The target is a bacterial protein containing a carboxymuconolactone decarboxylase-like domain. Its binding site is mostly helical, with some loop residues, and mixes hydrophobic side chains with polar and charged ones.

Target sequence: MEDRLTPGAAERVREALSEASDSSTLSNEIGECVPMDQDENTQQRRERGLTMYREVYGENAVLPPGDSAEFFDLLIIDQQFSEVWSRRALAIPSRRLLTMGVLAATRRFDILEIQFKRALETGELTPEQVREVVIHLVSYVGTPSSGELYRASEAAITAQEDAGQA

Starting minibinder, 89 residues: DEFKRKIEAFKIAAELLAEKFFMLQKNNGVGDEGVDLLELYEEFEEFLEKLEEEDEDELSPSSIEKLENMFETFAKAMKRLAKAIKKNQ

Here is the predicted structure of the unmutated complex.
């Protein structure tokens, strides 16, 4: 199965999404002197994004197959990881905490569990701190979601303990 | 378990694509464009959960084909979204 977007089709998708959804374009036109991405070649941007993706999600992080890989590269690796996660003003552990808040608010608890596991694995958070994140988030996502928050955090803590002295 | 970590990795990739799709729809005021993304994501999660429950140490050819087809569906949805965004401009 080799059904992929043609190179032209993928470029058209990227252009349409970039033109329509880049809210920072107006502010860049008014005040910004040099956009960072204009000075970097595509290969360097891709490599930084891939490195960051693996740093955030671990060495087993994968690219999706087929035409999805091109979307993933263009929209997620090159933009989200290469241009945002890599920025030094806010380090990865802090960005992960912000991401956990978004995942909880959008009810993505199985991915939240993965973020908890990753934070425990890297030493960014202790089990006590993971539980503090849950306590903090309950007020923002509401009581009906608190059971799922609790289950995700305890599953991650248990998985770390089972992997050996977490 | 290497197999379970691989399944987790596919869950991450799928969720990142789905989340990007939702954000692009929201940010551009575009409807679902004939794709029920929640249903698509739920189907994908159910499949991955079944793979985790099986005591396997590798993906079968039929499971690989199913994963490829599900990611292709995401790609088609993204293409339709891009067209809808451009028409709204």
């Amino acid at each position: 199965m080799e059904d992929r977007l043609t190179p032209g089709a993928a470029e058209r998708v990227r252009e349409a999404l970039s033109e329509a959804s880049d809210s920072s374009t107006l502010s860049n036109e008014i005040g910004e002197c040099v956009p960072m991405d204009q000075d970097e070649n595509t290969q360097q941007r891709r490599e930084r994004g891939l490195t960051m993706y693996r740093e955030v999600y671990g060495e087993n992080a994968v690219l999706p197959p087929g035409d999805s890989a091109e979307f993933f590269d263009l929209l997620i690796i090159d933009q989200q990881f290469s241009e945002v996660w890599s920025r030094r003003a806010l380090a990865i552990p802090s960005r992960r905490l912000l991401t956990m808040g978004v995942l909880a608010a959008t009810r993505r608890f199985d991915i939240l569990e993965i973020q908890f596991k990753r934070a425990l694995e890297t030493g960014e958070l202790t089990p006590e701190q993971v539980r503090e994140v849950v306590i903090h988030l309950v007020s923002y996502v509401g009581t009906p979601s608190s059971g799922e928050l609790y289950r995700a955090s305890e599953a991650a803590i248990t998985a770390q303990e089972d992997a050996g002295q977490a | 378990d290497e197999f379970k970590r691989k399944i987790e990795a596919f869950k991450i990739a799928a969720e990142l694509l789905a989340e990007k799709f939702f954000m692009l729809q929201k940010n551009n005021g575009v409807g679902d464009e004939g794709v029920d993304l929640l249903e698509l994501y739920e189907e994908f999660e159910e499949f991955l959960e079944k793979l985790e429950e099986e005591d396997e140490d590798e993906l079968s050819p039929s499971s690989i084909e199913k994963l490829e087809n599900m990611f292709e569906t995401f790609a088609k949805a993204m293409k339709r979204l891009a067209k809808a965004i451009k028409k709204n401009q």

Each trial mutates the template, meaning the best design so far. Every structure, gain, loss and tie described here is computed rather than measured.

## Trial 1

Problem: The binder's Arg5, in helix 1, only grazes target Asn60. How does Arg5→Gln compare with the template in predicted affinity?

Solution: It falls far short and is dropped. The variant has no reliable modelled pose, a loss that so slight a contact does not explain.

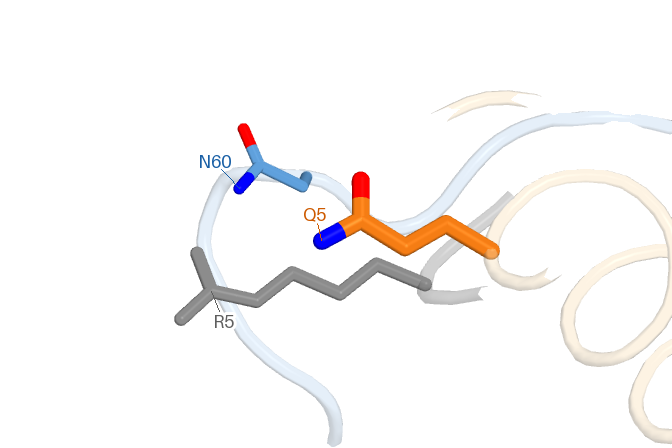
Arg5→Gln near target Asn60, with the old side chain gray, the new one orange and target residues blue. Dashes in these pictures mark polar contacts in a single prediction; some don't hold up in repeat predictions, and the text doesn't count them.

## Trial 2

Problem: Lys20, in binder helix 1, rests against target Leu75. Does Lys20→Arg impair predicted binding?

Solution: Yes, severely, so lysine stays. No convincing complex emerges. The charge is unchanged, so arginine's broader tip may be what fits poorly.

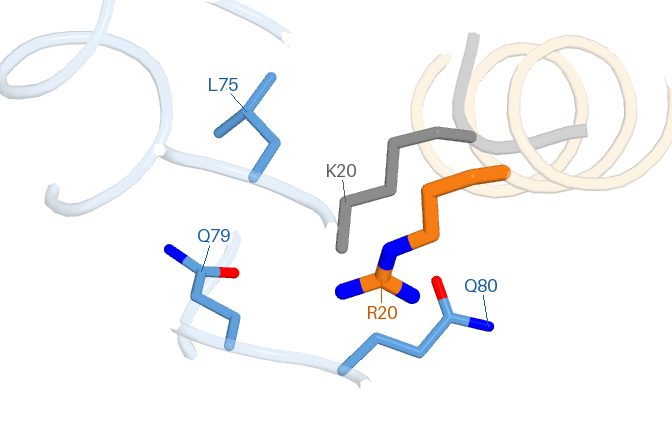
Lys20→Arg, laid onto the earlier pose, with target Leu75, Gln79 and Gln80.

## Trial 3

Problem: If we introduce Lys20→His at that same contact with target Leu75, should we expect improvement?

Solution: No, expect a steep decline, again without a dependable pose. Lysine stays, and the two replacements together suggest that this spot needs its slender, flexible chain and terminal amine.

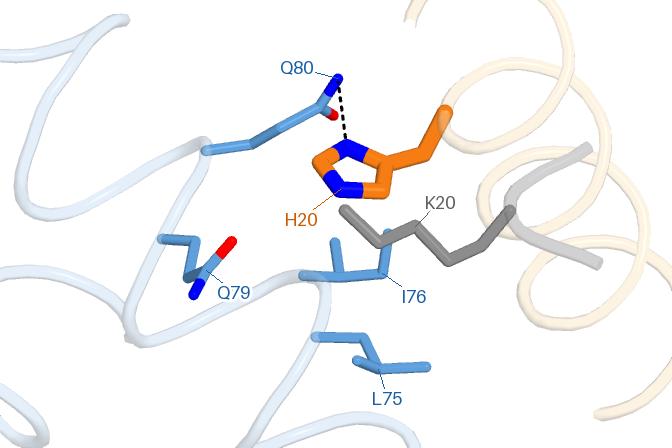
Lys20→His with target Leu75, Ile76, Gln79 and Gln80.

## Trial 4

Problem: Glu15, in binder helix 1, forms a salt bridge with target Arg108 and touches Ile111. Should we expect Glu15→Phe to boost binding?

Solution: Yes, a large boost is predicted, and this becomes the template. The ring lies against target Leu103, Arg108 and Ile111, while binder Lys11 and Ile12 gain packing and Arg5 pairs with target Glu121. Covering this largely nonpolar patch probably repays more than the salt bridge did.

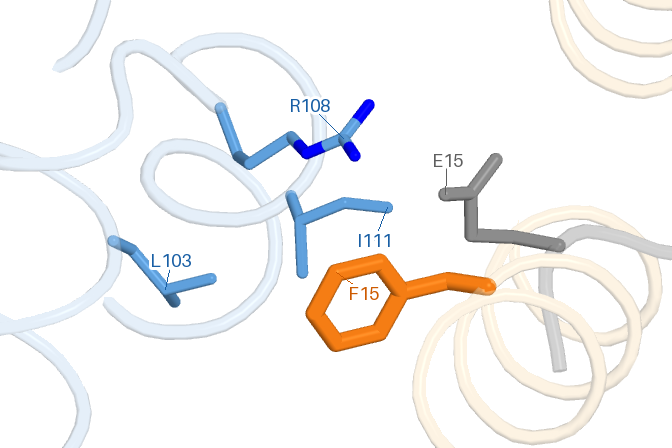
Glu15→Phe with target Leu103, Arg108 and Ile111.

## Trial 5

Problem: Binder Lys11 (helix 1) touches target Ile114, Glu45 (helix 2) sits near the like-charged target Asp110, and Lys83 (helix 3) brushes target Glu19. How does Lys11→Arg/Glu45→Gln/Lys83→Arg compare with the template?

Solution: It matches it closely in predicted affinity and is not kept. Arg11 forms a salt bridge with target Asp110, while Gln45 and Arg83 skim target Asp110 and Asp22, respectively. Water may screen these charges enough that better pairing adds little.

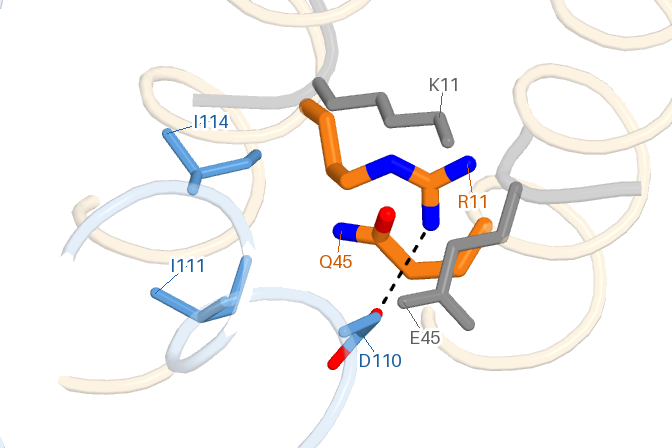
Lys11→Arg/Glu45→Gln with target Asp110, Ile111 and Ile114.

## Trial 6

Problem: Leu38, in binder helix 2, makes no lasting contact with the target. Does Leu38→Glu impair binding?

Solution: No, it improves predicted binding and joins the template. Glu38 has no consistent partner either, so direct contacts do not explain the gain.

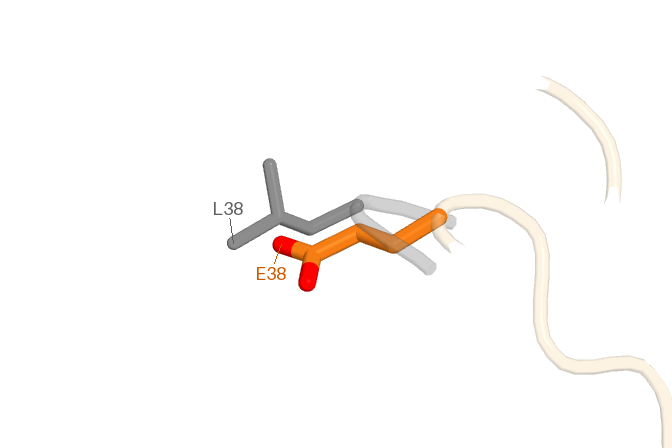
Leu38→Glu, with no target residue near enough to draw.

## Trial 7

Problem: Leu16, in binder helix 1, nestles among target Phe72, Ile76 and Phe81. If we introduce Leu16→Glu, should the binder improve?

Solution: No, expect a decline, so leucine stays. Glutamate keeps those neighbours and hydrogen-bonds to target Tyr57, but burying a charge among hydrophobic groups probably costs more than that bond returns.

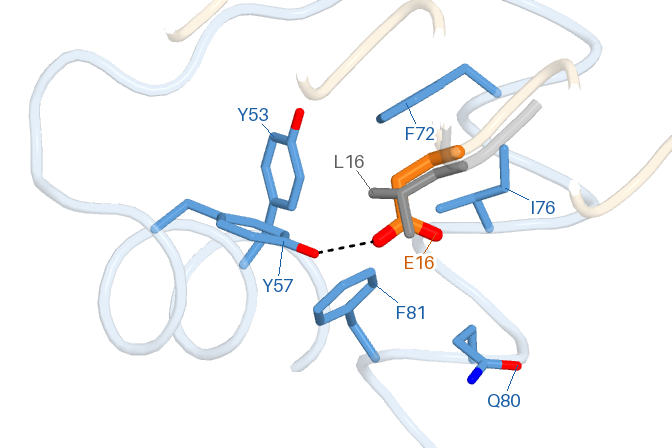
Leu16→Glu with target Tyr57, Phe72, Ile76 and Phe81.

## Trial 8

Problem: Ala82, in binder helix 3, just reaches target Leu17. Should we expect Ala82→Gln to boost binding?

Solution: No, expect little change, and the template stands. Glutamine only brushes target Leu26, Ile30 and Phe71, probably too lightly to matter.

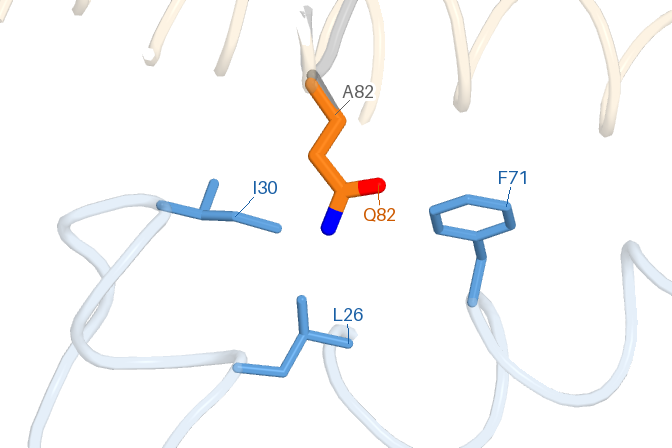
Ala82→Gln with target Leu26, Ile30 and Phe71, the old binder laid onto the new pose.

## Trial 9

Problem: The binder's own Phe71, in helix 3, sits against target Pro64, Pro65 and Ser68. How does Phe71→Tyr compare with the template?

Solution: It falls short in predicted affinity and is discarded. Tyrosine keeps the same partners, but binder Lys79 loses its salt bridge to target Asp67. The added hydroxyl may be awkward to accommodate beside the prolines.

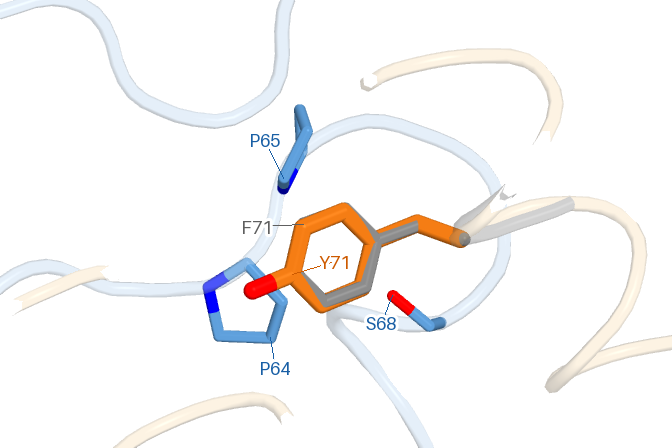
Binder Phe71→Tyr with target Pro64, Pro65 and Ser68, the old binder laid onto the new pose.

## Trial 10

Problem: Lys87, in binder helix 3, has no regular target partner. Does Lys87→Ala impair binding?

Solution: No, predicted binding is left about intact, and the template is unchanged. The pose shifts, but alanine also lacks a partner, suggesting that this side chain contributes little.

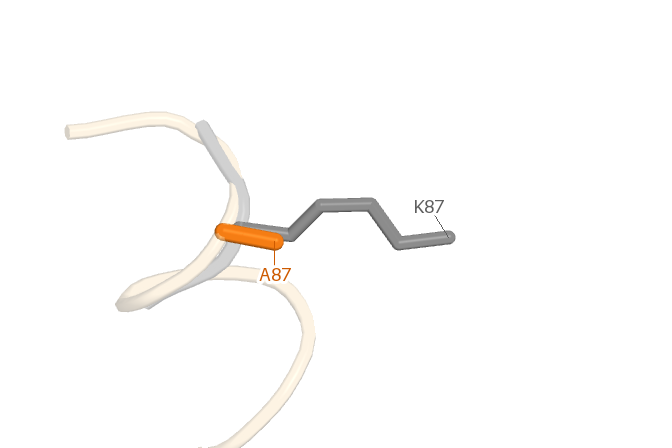
Lys87→Ala, the old binder laid onto the new pose, with no target residue close enough to show.

## Trial 11

Problem: Binder Phe15 covers target Leu103, Arg108 and Ile111. If we introduce Phe15→Leu, should we expect improvement?

Solution: No, expect a large decline, so phenylalanine stays. The binder shifts, and leucine retains only target Ile111. Since both glutamate and leucine fare much worse, the patch seems to need a ring's breadth as well as hydrophobicity.

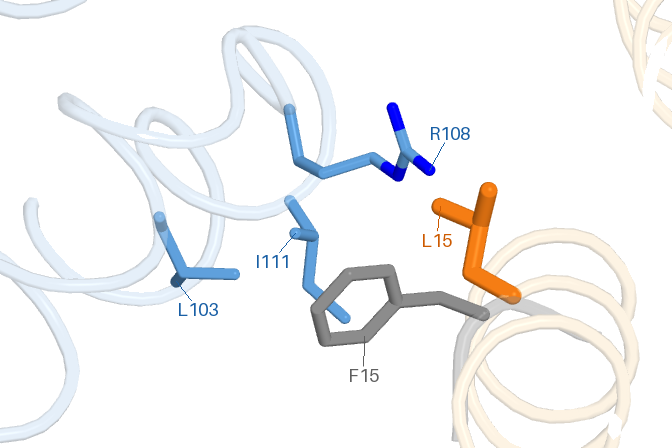
Phe15→Leu with target Leu103, Arg108 and Ile111.

## Trial 12

Problem: Met23, in binder helix 1, makes no persistent target contact. Should we expect Met23→Gln to boost binding?

Solution: No, expect no real change, and methionine remains. Glutamine finds no steady partner either, which may be why both are tolerated.

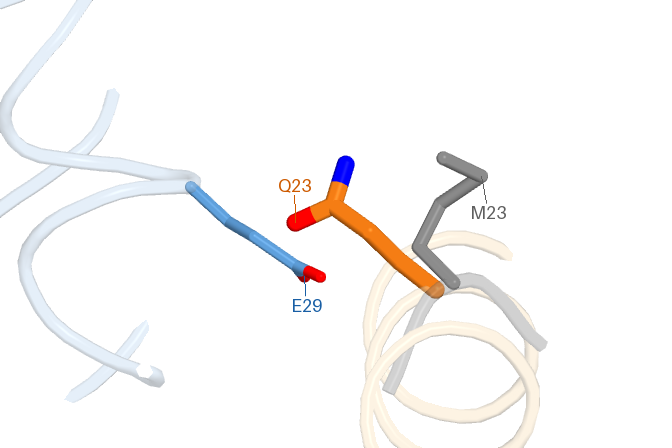
Met23→Gln near target Glu29.

## Trial 13

Problem: Ala9, in binder helix 1, leans on target Val62. How does Ala9→Gly compare with the template?

Solution: The two are close in predicted affinity, so alanine stays. Glycine merely skims target Asn60 and Val62, but binder Arg5 and Glu8 gain hydrogen bonds to that asparagine, perhaps offsetting the lost packing.

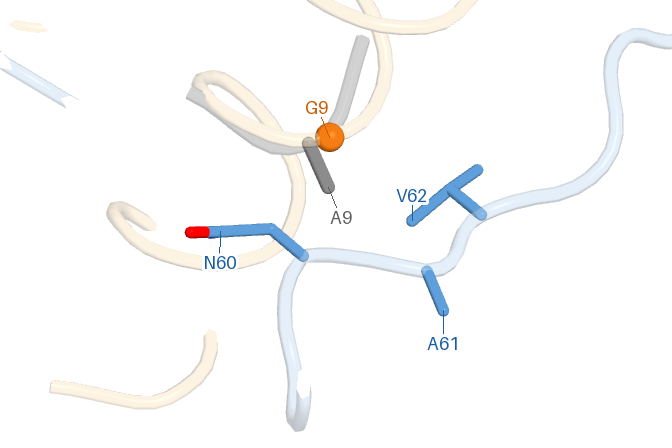
Ala9→Gly with target Asn60, Ala61 and Val62.

## Trial 14

Problem: In binder helix 1, Leu24 grazes target Leu75 and Asn28 has no stable contact. In helix 3, Ala75 meets target Asp67, Ser68 and Phe71. Does Leu24→Trp/Asn28→Tyr/Ala75→Val impair binding?

Solution: No, predicted binding is about the same, and the template stands. In a shifted pose, Trp24 presses on target Leu75, Tyr28 has no steady partner, and Val75 touches target Ser68 and Phe71. Losses elsewhere, including binder Lys79's salt bridge, may cancel the added packing.

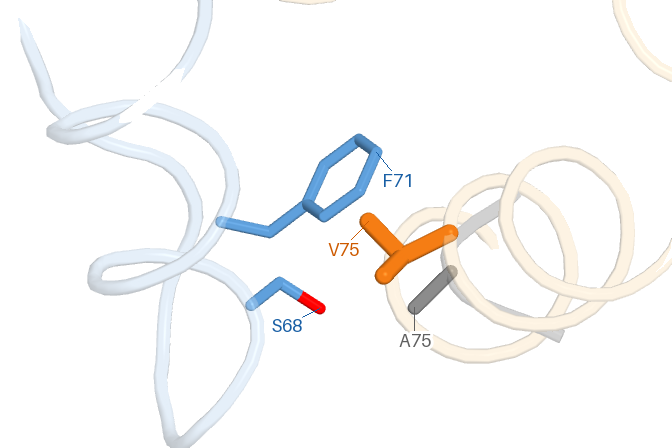
Ala75→Val with target Ser68 and Phe71, the old binder laid onto the new pose.

## Trial 15

Problem: Binder Lys11 touches target Ile114, Leu16 sits among target Phe72, Ile76 and Phe81, and binder Glu72 (helix 3) has no lasting contact. If we introduce Lys11→Leu/Leu16→Glu/Glu72→Asp, should the binder improve?

Solution: No, expect a sharp decline, and the set is dropped. No trustworthy pose appears. Leu16→Glu is a likely contributor, being unfavorable alone, but the deeper loss cannot be assigned to one mutation.

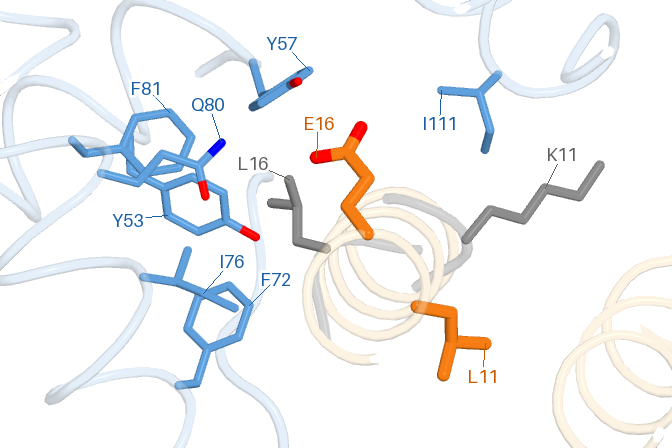
Lys11→Leu/Leu16→Glu, laid onto the earlier pose, with target Phe72, Ile76, Phe81 and Ile111.

## Trial 16

Problem: Asn27 and Asn28, in binder helix 1, lack steady partners, while Ala75 meets target Asp67, Ser68 and Phe71. Should we expect Asn27→Arg/Asn28→Tyr/Ala75→Val to boost binding?

Solution: Yes, a boost is predicted, and all three are kept. The pose shifts: Arg27 forms a salt bridge with target Glu29, Tyr28 rests on target Leu26, and Val75 meets target Ser68 and Phe71. Comparison with trial 14 hints that Arg27 matters, but that variant also carries Trp24, so no mutation is isolated.

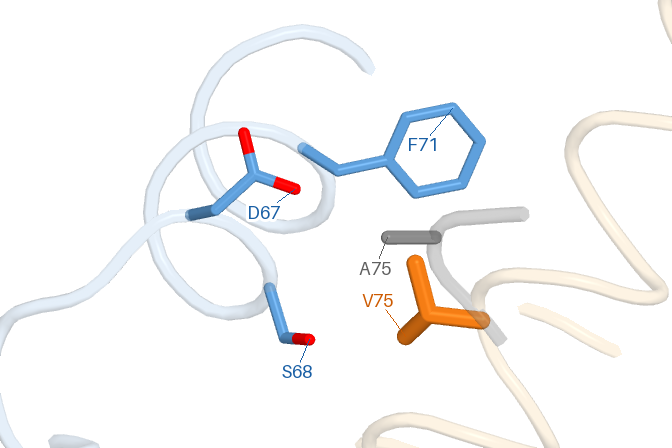
Ala75→Val with target Asp67, Ser68 and Phe71.

## What the target wants

The best design carries Glu15→Phe/Asn27→Arg/Asn28→Tyr/Leu38→Glu/Ala75→Val and is predicted to bind far better than the start.

Final sequence: DEFKRKIEAFKIAAFLLAEKFFMLQKRYGVGDEGVDLEELYEEFEEFLEKLEEEDEDELSPSSIEKLENMFETFVKAMKRLAKAIKKNQ

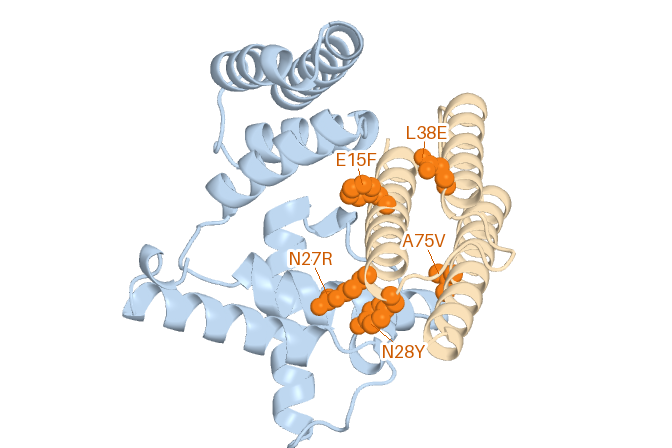
The final complex, with the target pale blue, the binder pale orange and side chains that differ from the start as orange spheres.

The predictions favor an interface carried mainly by binder helix 1. Position 15 wants a broad aromatic ring over target Leu103, Arg108 and Ile111. Binder Ile12, Leu16 and Leu17 supply nonpolar side chains for the patch around target Tyr53, Phe72 and Ile76. Position 20 favors lysine, which in the final model hydrogen-bonds to target Gln79 and the backbone of Leu75.

Around this core, binder Phe71, Val75 and Met78 add packing from helix 3. Arg27, Tyr28 and Val75 are favored as a set, and glutamate is favored at 38 for reasons that remain unclear. The changes tried at binder positions 9, 23, 82 and 87 make little difference.

The predictions argue against a buried charge at 16, leucine or glutamate at 15, and glutamine at 5. They also warn against conservative-looking swaps at close contacts, such as arginine or histidine at 20 and tyrosine at 71.